# Fitting a minibinder to a Streptomyces HEPN domain

A surface that mixes hydrocarbon with polar groups sets a binder two tasks: to shield the nonpolar side chains from water, and to replace the hydrogen bonds that polar groups lose when covered. This site on a RiboL-PSP-HEPN domain-containing protein from Streptomyces poses both, with leucine and phenylalanine lying among serine, glutamine and acidic residues. All structures and binding effects described here are computational estimates that await experimental testing.

Target sequence: MKVKPEISSLFGFAGAAIDNPSLAFLSYYQILEYYLPLAVKRKALREIGKEVSDPLFDKSNPESLMRVLSLGERSFHGTESSQLRTLVEECVRAKKIEGFVSGPEESEHFGKRGPIKGVGTVSVNNKQQTLGTQVADRVYAIRNRIVHAKDDPKYDDAPPILPQSVEADALGPDISLVRFLASEVILDVQGGL

Starting minibinder, 63 residues: MKLSKEETIKLAKEFLKKLFKEKPGIDLYEAFKESQKYVFKNPEIDPAIFVNAFGKEYQKLMQ

Predicted complex (target, then binder):
């Protein structure tokens, strides 16, 4: 399987960061970030295609044209968290995510709160959110805990993950999760030929 | 022609200090992305040595 040199380098950087869990996580996260525009574009084009193929679509009707414009605008104004949800839902099958999080160690780590604070659990029994949304939101929350954007007041309750802390030591399964997601995204992009 | 481990560690420290001077307030993720661009442009740099030194130096500077 051939991957772009930039992506191969990111996998290499993730491996190189073995002694720093936060940097290992970020390196795999960067692979997801690289593919965010592709996923958002694919979804937008699919939704626009559905709209213009609808029997009620009328190119002479301003309301029909405004719906197409609105679909396009969502692609450019989505938050990074919503784009990450789109990426996971577009590129990673829910059954694959279920298999990953249902492993013995994984189900214990993802299914209960802690030791990493401020992140959601992941449960196959959650009736309010898909597994794709759950893992995307968790990955994004951890990314923010690692980065800690000082200028964003919504992170006041989620301090940075301190190096050599219990939280940093607990990142292993989440590093495996983000690596898993990155690998599945790459397979989807390459295998969707 | 790979740089030695010692040369690479020194380079990572110098890179990070220059980066903080040029972009005060840069967060870890953005600083890490800049370091990757730098390493990518310079094939003589061992990525493992550079990244480890970068991570240690960043932690030290943020204390």
């Amino acid at each position: 399987m051939k991957v772009k040199p930039e992506i191969s380098s990111l996998f290499g950087f993730a491996g190189a960061a073995i002694d720093n869990p936060s940097l290992a996580f970020l390196s795999y996260y960067q692979i997801l970030e690289y593919y965010l525009p592709l996923a958002v574009k694919r979804k937008a084009l699919r939704e626009i295609g559905k709209e213009v193929s609808d029997p009620l679509f009328d190119k002479s009707n301003p309301e029909s044209l405004m719906r197409v414009l609105s679909l396009g605008e969502r692609s450019f104004h989505g938050t990074e968290s919503s784009q990450l949800r789109t990426l996971v839902e577009e590129c990673v099958r829910a059954k694959k995510i279920e298999g990953f999080v249902s492993g013995p160690e994984e189900s214990e780590h993802f299914g209960k709160r802690g030791p990493i604070k401020g992140v959601g659990t992941v449960s196959v029994n959650n009736k309010q959110q898909t597994l794709g949304t759950q893992v995307a939101d968790r990955v994004y929350a951890i990314r923010n805990r690692i980065v800690h954007a000082k200028d964003d007041p919504k992170y006041d309750d989620a301090p940075p993950i301190l190096p050599q802390s219990v939280e940093a030591d607990a990142l292993g399964p989440d590093i495996s999760l983000v690596r898993f997601l990155a690998s599945e995204v790459i397979l989807d992009v390459q295998g969707g030929l | 022609m790979k740089l030695s481990k010692e040369e690479t560690i020194k380079l990572a420290k110098e890179f990070l200090k220059k980066l903080f001077k040029e972009k005060p307030g840069i967060d870890l993720y953005e600083a890490f992305k800049e370091s990757q661009k730098y390493v990518f442009k310079n094939p003589e740099i061992d990525p493992a040595i550079f990244v480890n030194a970068f991570g240690k130096e960043y932690q030290k500077l943020m204390q």

The binder engages the site through helices 2 and 3. Each mutant is made from, and compared with, the incumbent, meaning the best design so far. Target residues are labelled as such, and all others belong to the binder.

## L28->N and Y29->W

The L28->N and Y29->W substitutions together greatly reduce predicted affinity. In helix 2 of the incumbent, L28 rests against target L23 and L26, while Y29 contacts target L26, Y29, Q30 and V147 and hydrogen bonds to target E33. The mutant cannot be placed reliably on the target. Asparagine brings an amide to a hydrocarbon patch and tryptophan replaces the phenol with a larger ring system, so either could be responsible.

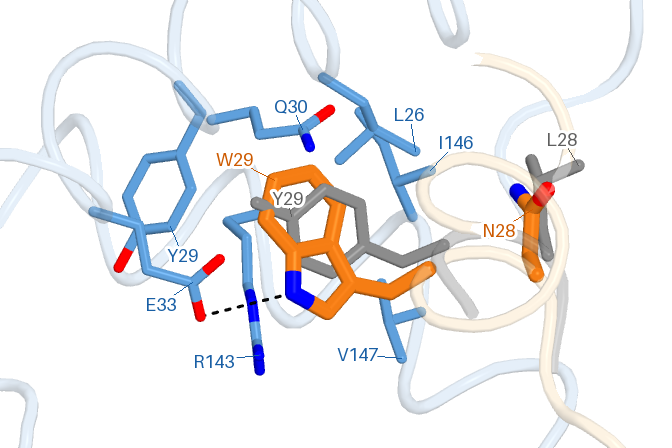
Y29->W and L28->N near target L26, E33 and V147, with old side chains gray, new ones orange and target residues blue. Here and below, any dashes link polar atoms that lie close in one sampled model; the text counts only contacts that most of the models share.

## L28->D

The L28->D variant shows much weaker predicted binding, with no dependable bound structure. Here the loss belongs to position 28 alone. Aspartate is branched like leucine, but its carboxylate is costly to remove from water, and the side chains of target L23 and L26 presumably offer nothing in return.

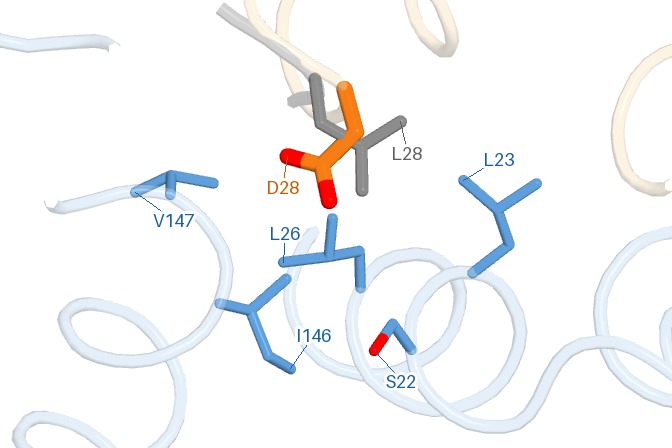
L28->D beside target L23 and L26.

## K33->Y and P47->I

Swapped into the incumbent, K33->Y and P47->I severely impair modelled binding. K33 in helix 2 lies against target Q30 and forms a salt bridge with target E33, while P47 in helix 3 touches target F13. Tyrosine gives up the charge, and isoleucine releases proline's constraint on the backbone. Either might explain why the mutant finds no convincing orientation.

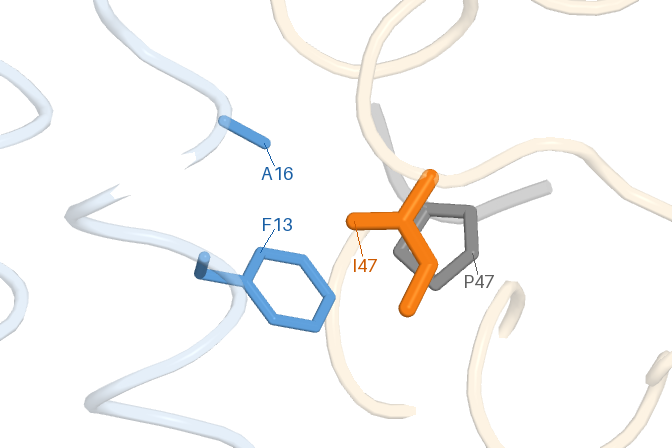
P47->I with target F13 and A16.

## Y29->K and F32->E

The Y29->K and F32->E substitutions are predicted to reduce affinity sharply, and the binding mode becomes uncertain. F32, a helical turn beyond Y29, covers target L23, L26 and S27 in the incumbent. Exchanging both rings for flexible, charged chains probably strips helix 2 of much of its packing surface.

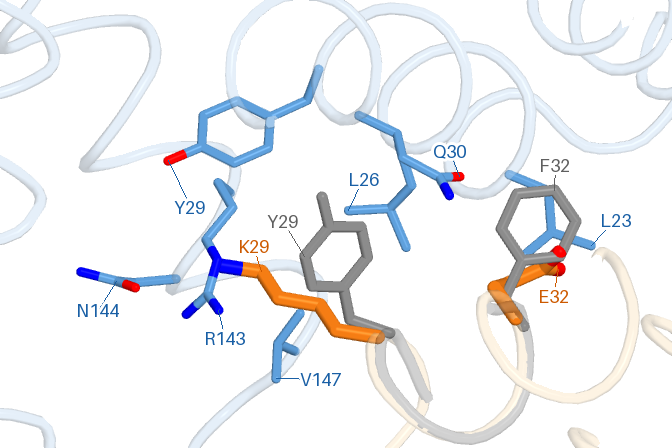
Y29->K and F32->E, laid onto the earlier design's pose, near target L23, L26 and Q30.

## A48->K

The A48->K variant shows improved predicted binding and becomes the incumbent. Alanine at this helix 3 position sits against target A16, whereas lysine only grazes target A16, I18 and D19. Such light contacts do not readily explain the gain. Attraction between the amine and target D19 may contribute, although no salt bridge appears in this model.

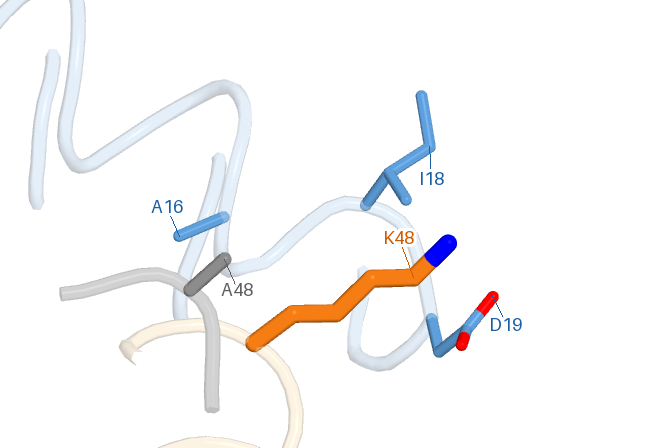
A48->K alongside target A16, I18 and D19.

## L28->E and V39->I

Introduced into the incumbent, L28->E and V39->I greatly impair computed binding and leave no trustworthy complex. V39 in helix 2 contacts target F13, and isoleucine enlarges it only modestly. Glutamate is the likelier culprit because, like aspartate before it, it would point a charge at target L23 and L26. The pair does not isolate its effect, however.

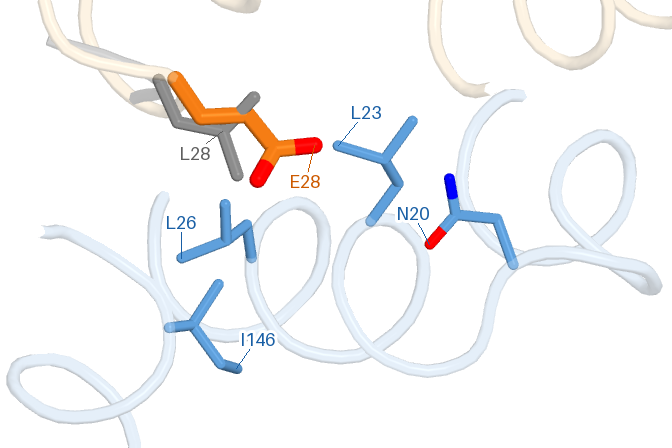
L28->E near target N20, L23 and L26.

## Y29->R

The Y29->R substitution strongly reduces predicted affinity. Arginine might seem a natural partner for target E33, yet the mutant has no well-defined bound position. Tyrosine both bonds to that carboxylate and lays its ring against target L26 and V147. A possible charge pair apparently cannot make up for losing that nonpolar cover.

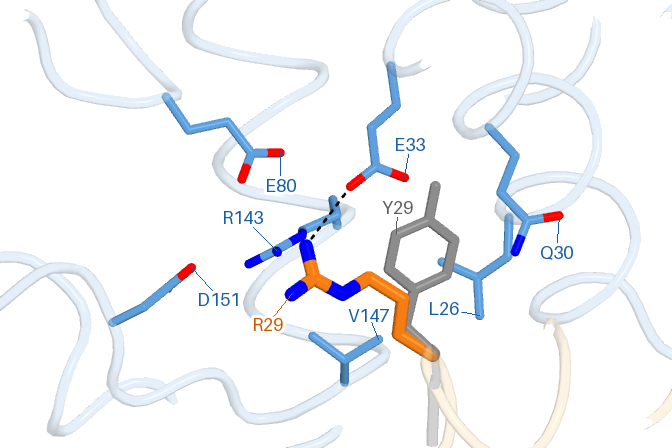
Y29->R among target L26, Q30, E33 and V147.

## V39->I and V51->A

The variant carrying V39->I and V51->A shows reduced predicted binding. In the incumbent both valines meet target F13, and V51, in helix 3, also reaches target A17. Alanine keeps the contact with target F13 but loses target A17, while I39 merely brushes the ring. F40, which also touches target F13 in the incumbent, no longer does so. Packing around this ring seems sensitive to shape, though neither substitution can be blamed alone.

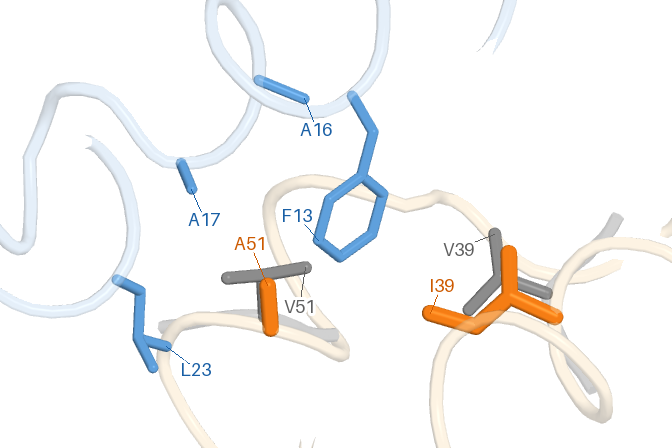
V51->A and V39->I around target F13 and A17.

## Y29->K

Placed in the incumbent by itself, Y29->K severely impairs predicted binding, and no reliable complex emerges. Lysine is therefore damaging even without F32->E. Taken with the arginine result, this suggests that a positive charge is poorly accommodated beside target L26 and V147, despite the nearby target E33.

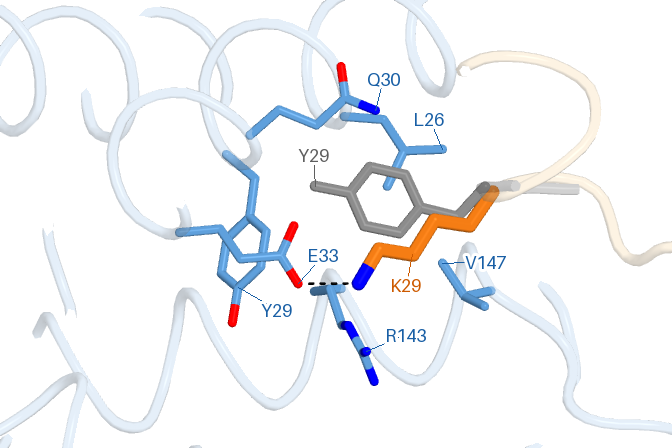
Y29->K with target L26, E33, R143 and V147.

## F32->Y

The F32->Y substitution greatly enhances predicted affinity and joins K48 in the incumbent. Before the change, phenylalanine contacts target F13, L23, L26 and S27. Tyrosine stays against target L23 and S27 and adds a hydrogen bond to that serine, while F40 loses its contact with target F13. The gain thus comes despite some lost packing. A likely explanation is that tyrosine matches both parts of the surface, offering a ring to the leucine and a hydroxyl to the serine.

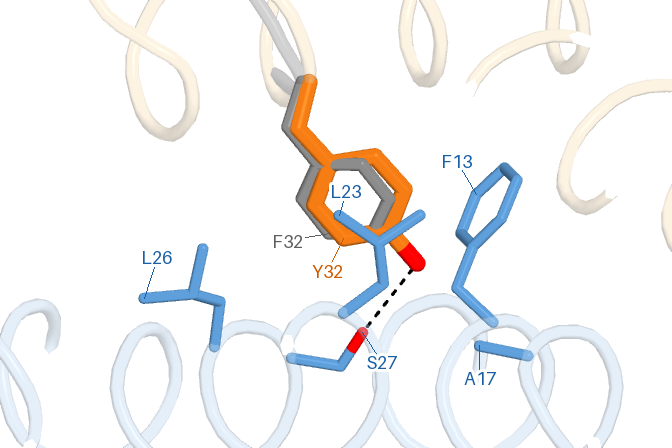
F32->Y beside target L23, L26 and S27.

## Y29->L and K33->L

The variant with Y29->L and K33->L shows far weaker modelled binding and cannot be positioned with confidence. Both original residues serve target E33, one through a hydrogen bond and the other through a salt bridge. Leucine supplies neither, so the carboxylate may face a nonpolar surface with no partner to compensate for displaced water.

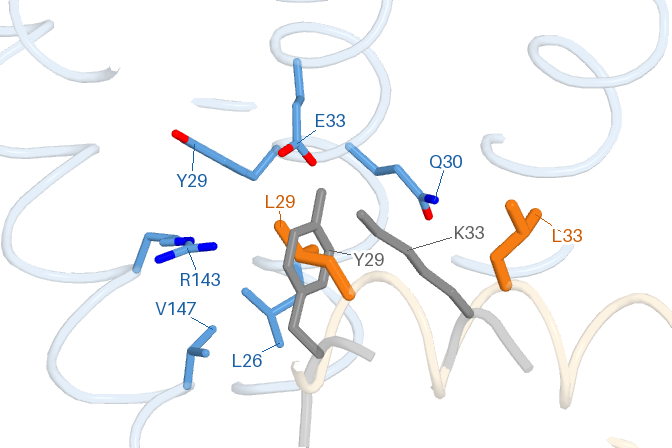
Y29->L and K33->L near target L26, Q30 and E33.

## Y29->L and Y58->W

Swapped into the incumbent, Y29->L and Y58->W boost predicted binding, and both are carried forward. L29 keeps the contacts with target L26, Q30 and V147 but gives up those with target Y29 and E33. Position 58, in helix 3, has no persistent target contact before or after this change, so the contacts do not explain the gain, and neither substitution can claim it.

Leucine is evidently acceptable at 29 in this setting. The contrast with the preceding mutant suggests that retaining K33 for target E33 matters, although the two also differ at 58.

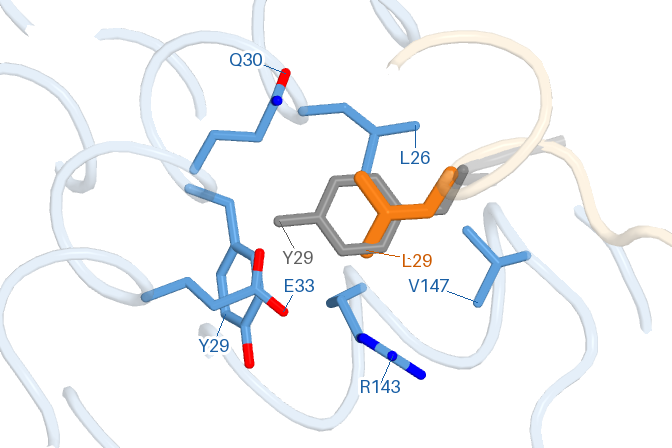
Y29->L among target L26, Q30 and V147.

## Y32->D and Q59->R

The Y32->D and Q59->R substitutions drastically reduce computed affinity, leaving the bound arrangement unresolved. In the incumbent, Y32 covers target L23 and L26 and bonds to target S27, while Q59 in helix 3 touches target P163. Aspartate would put a short, charged side chain where the ring lies. That is a plausible cause, but arginine may also contribute.

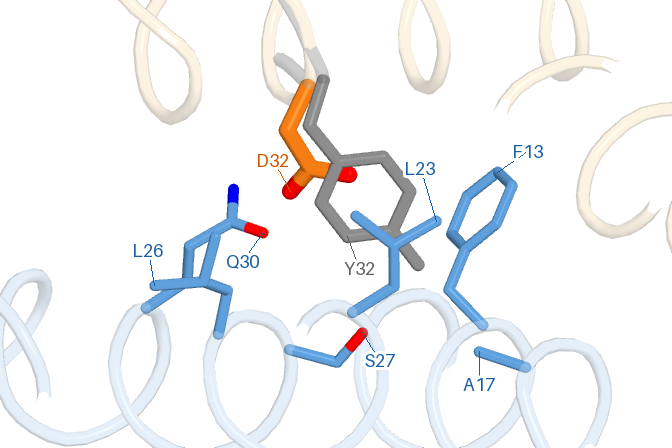
Y32->D, laid onto the earlier design's pose, with target L23, L26 and S27.

## Y32->H and K48->R

The variant combining Y32->H and K48->R shows greatly reduced predicted binding. Histidine retains the contact with target L23 and the hydrogen bond to target S27, but no longer packs against target L26 or S27. Arginine stays on target A16 and gains a salt bridge to target D19. Elsewhere, F54 loses target L23, and E30 comes close to the like charge of target E33. Poorer packing and repulsion may outweigh the polar bonds, though the two substitutions cannot be separated.

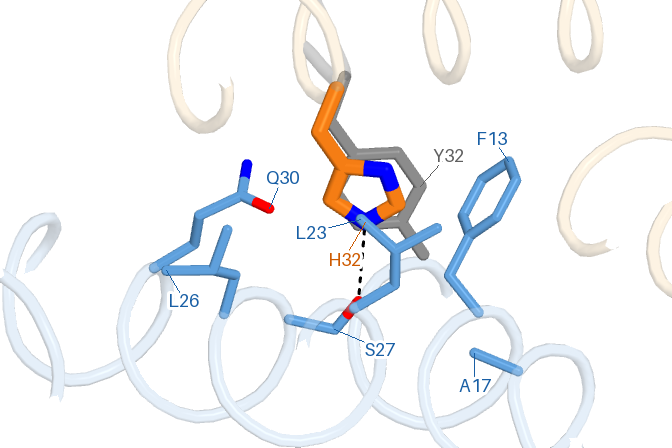
Y32->H next to target L23, L26 and S27.

## F40->I and G55->A

Introduced together, F40->I and G55->A boost modelled binding, and this mutant becomes the incumbent. In helix 2, F40 has no lasting target contact at this stage, whereas isoleucine reaches target F13. In helix 3, glycine only skims target N20 and L23, while alanine settles against target N20. Alanine also generally stabilizes helices relative to glycine.

Neighboring contacts shift as well. K48 gains a salt bridge to target D19, V51 gains target A16, and N52 trades a hydrogen bond with the backbone of target A16 for one with target N20. Q59 loses target P163. The benefit may come from either substitution or from this wider adjustment.

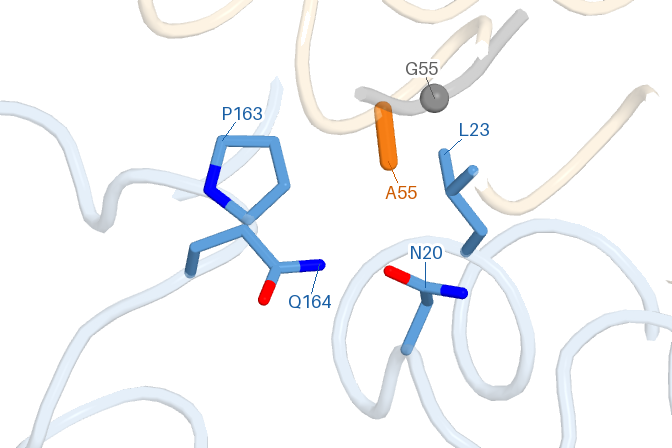
G55->A near target N20 and L23.

## V51->T

The V51->T substitution is roughly neutral with respect to predicted affinity, so the incumbent keeps valine. Threonine has a similar shape, with a hydroxyl in place of a methyl group. It holds on to target A16 and A17 while losing target F13, which suggests that some polarity is tolerable here if size and branching are preserved.

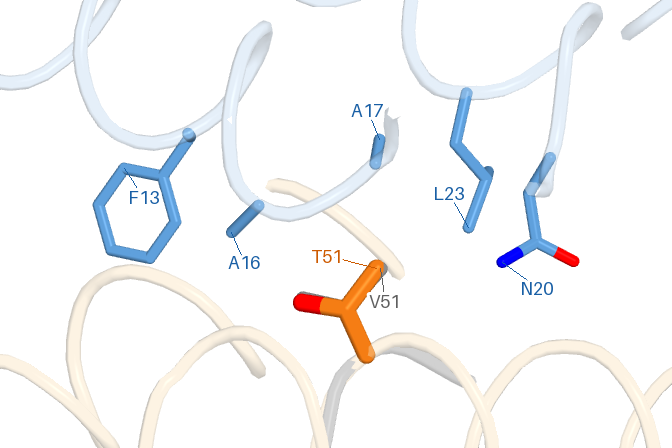
V51->T with target F13, A16 and A17.

## L28->F

The L28->F variant shows much poorer predicted binding, with no credible docked arrangement. Phenylalanine is nonpolar, so the cost of burying a polar group cannot explain every loss at this position. Leucine's size and shape probably matter too, and a broad, rigid ring may not fit against target L23 and L26.

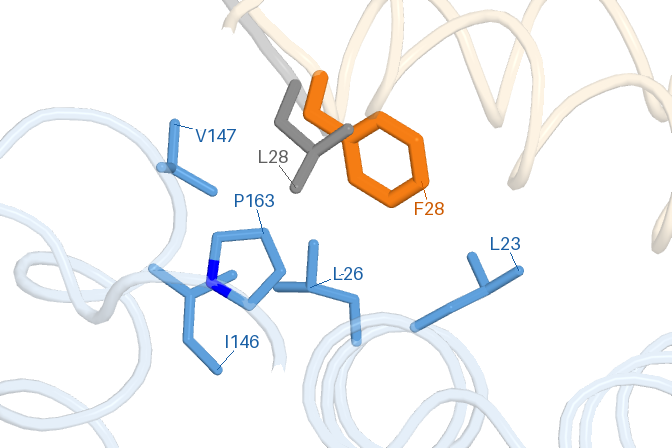
L28->F beside target L23, L26 and I146.

## The resulting design

The best design overall carries Y29->L, F32->Y, F40->I, A48->K, G55->A and Y58->W. It is predicted to bind far better than the starting design, and its interface is modelled with confidence.

Final sequence: MKLSKEETIKLAKEFLKKLFKEKPGIDLLEAYKESQKYVIKNPEIDPKIFVNAFAKEWQKLMQ

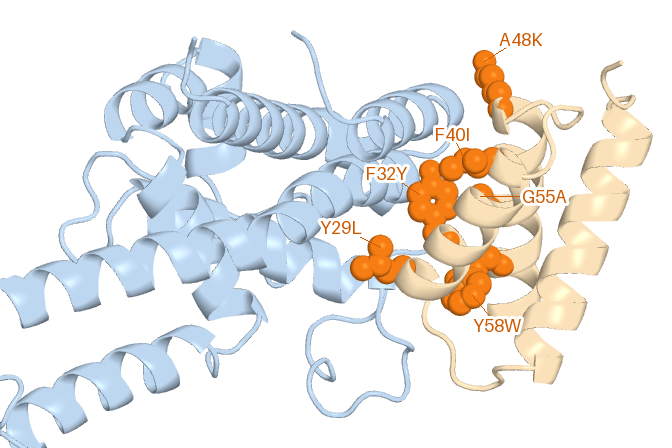
The final complex, with the target pale blue, the binder pale orange and side chains that differ from the start as orange spheres.

## What this target asks of a binder

The predictions favor a closely fitted nonpolar core from helix 2 over target L23 and L26. Leucine is preferred at 28, and leucine or tyrosine can serve at 29. At 32, tyrosine gives the clearest single gain, combining a ring with a hydrogen bond to target S27. Beside this core, K33 pairs with target E33 and Q36 bonds to target Q30, although neither is tested alone.

Around target F13, A16 and A17, the favored design uses the compact, branched side chains V39, I40 and V51, with threonine tolerated at 51. Helix 3 meets the adjoining loop with K48 at target D19 and with N52 and a small A55 at target N20. In the final model, W58 also reaches target P163 and Q59 bonds to the backbone of target Q164, but their separate contributions are unknown.

The predictions argue against acidic or bulky aromatic residues at 28 and against positive charge at 29. Less directly, paired substitutions warn against shrinking or charging the side chain at 32 and against leaving target E33 without a partner. Overall, they favor polar bonds that are added while the nonpolar core stays covered.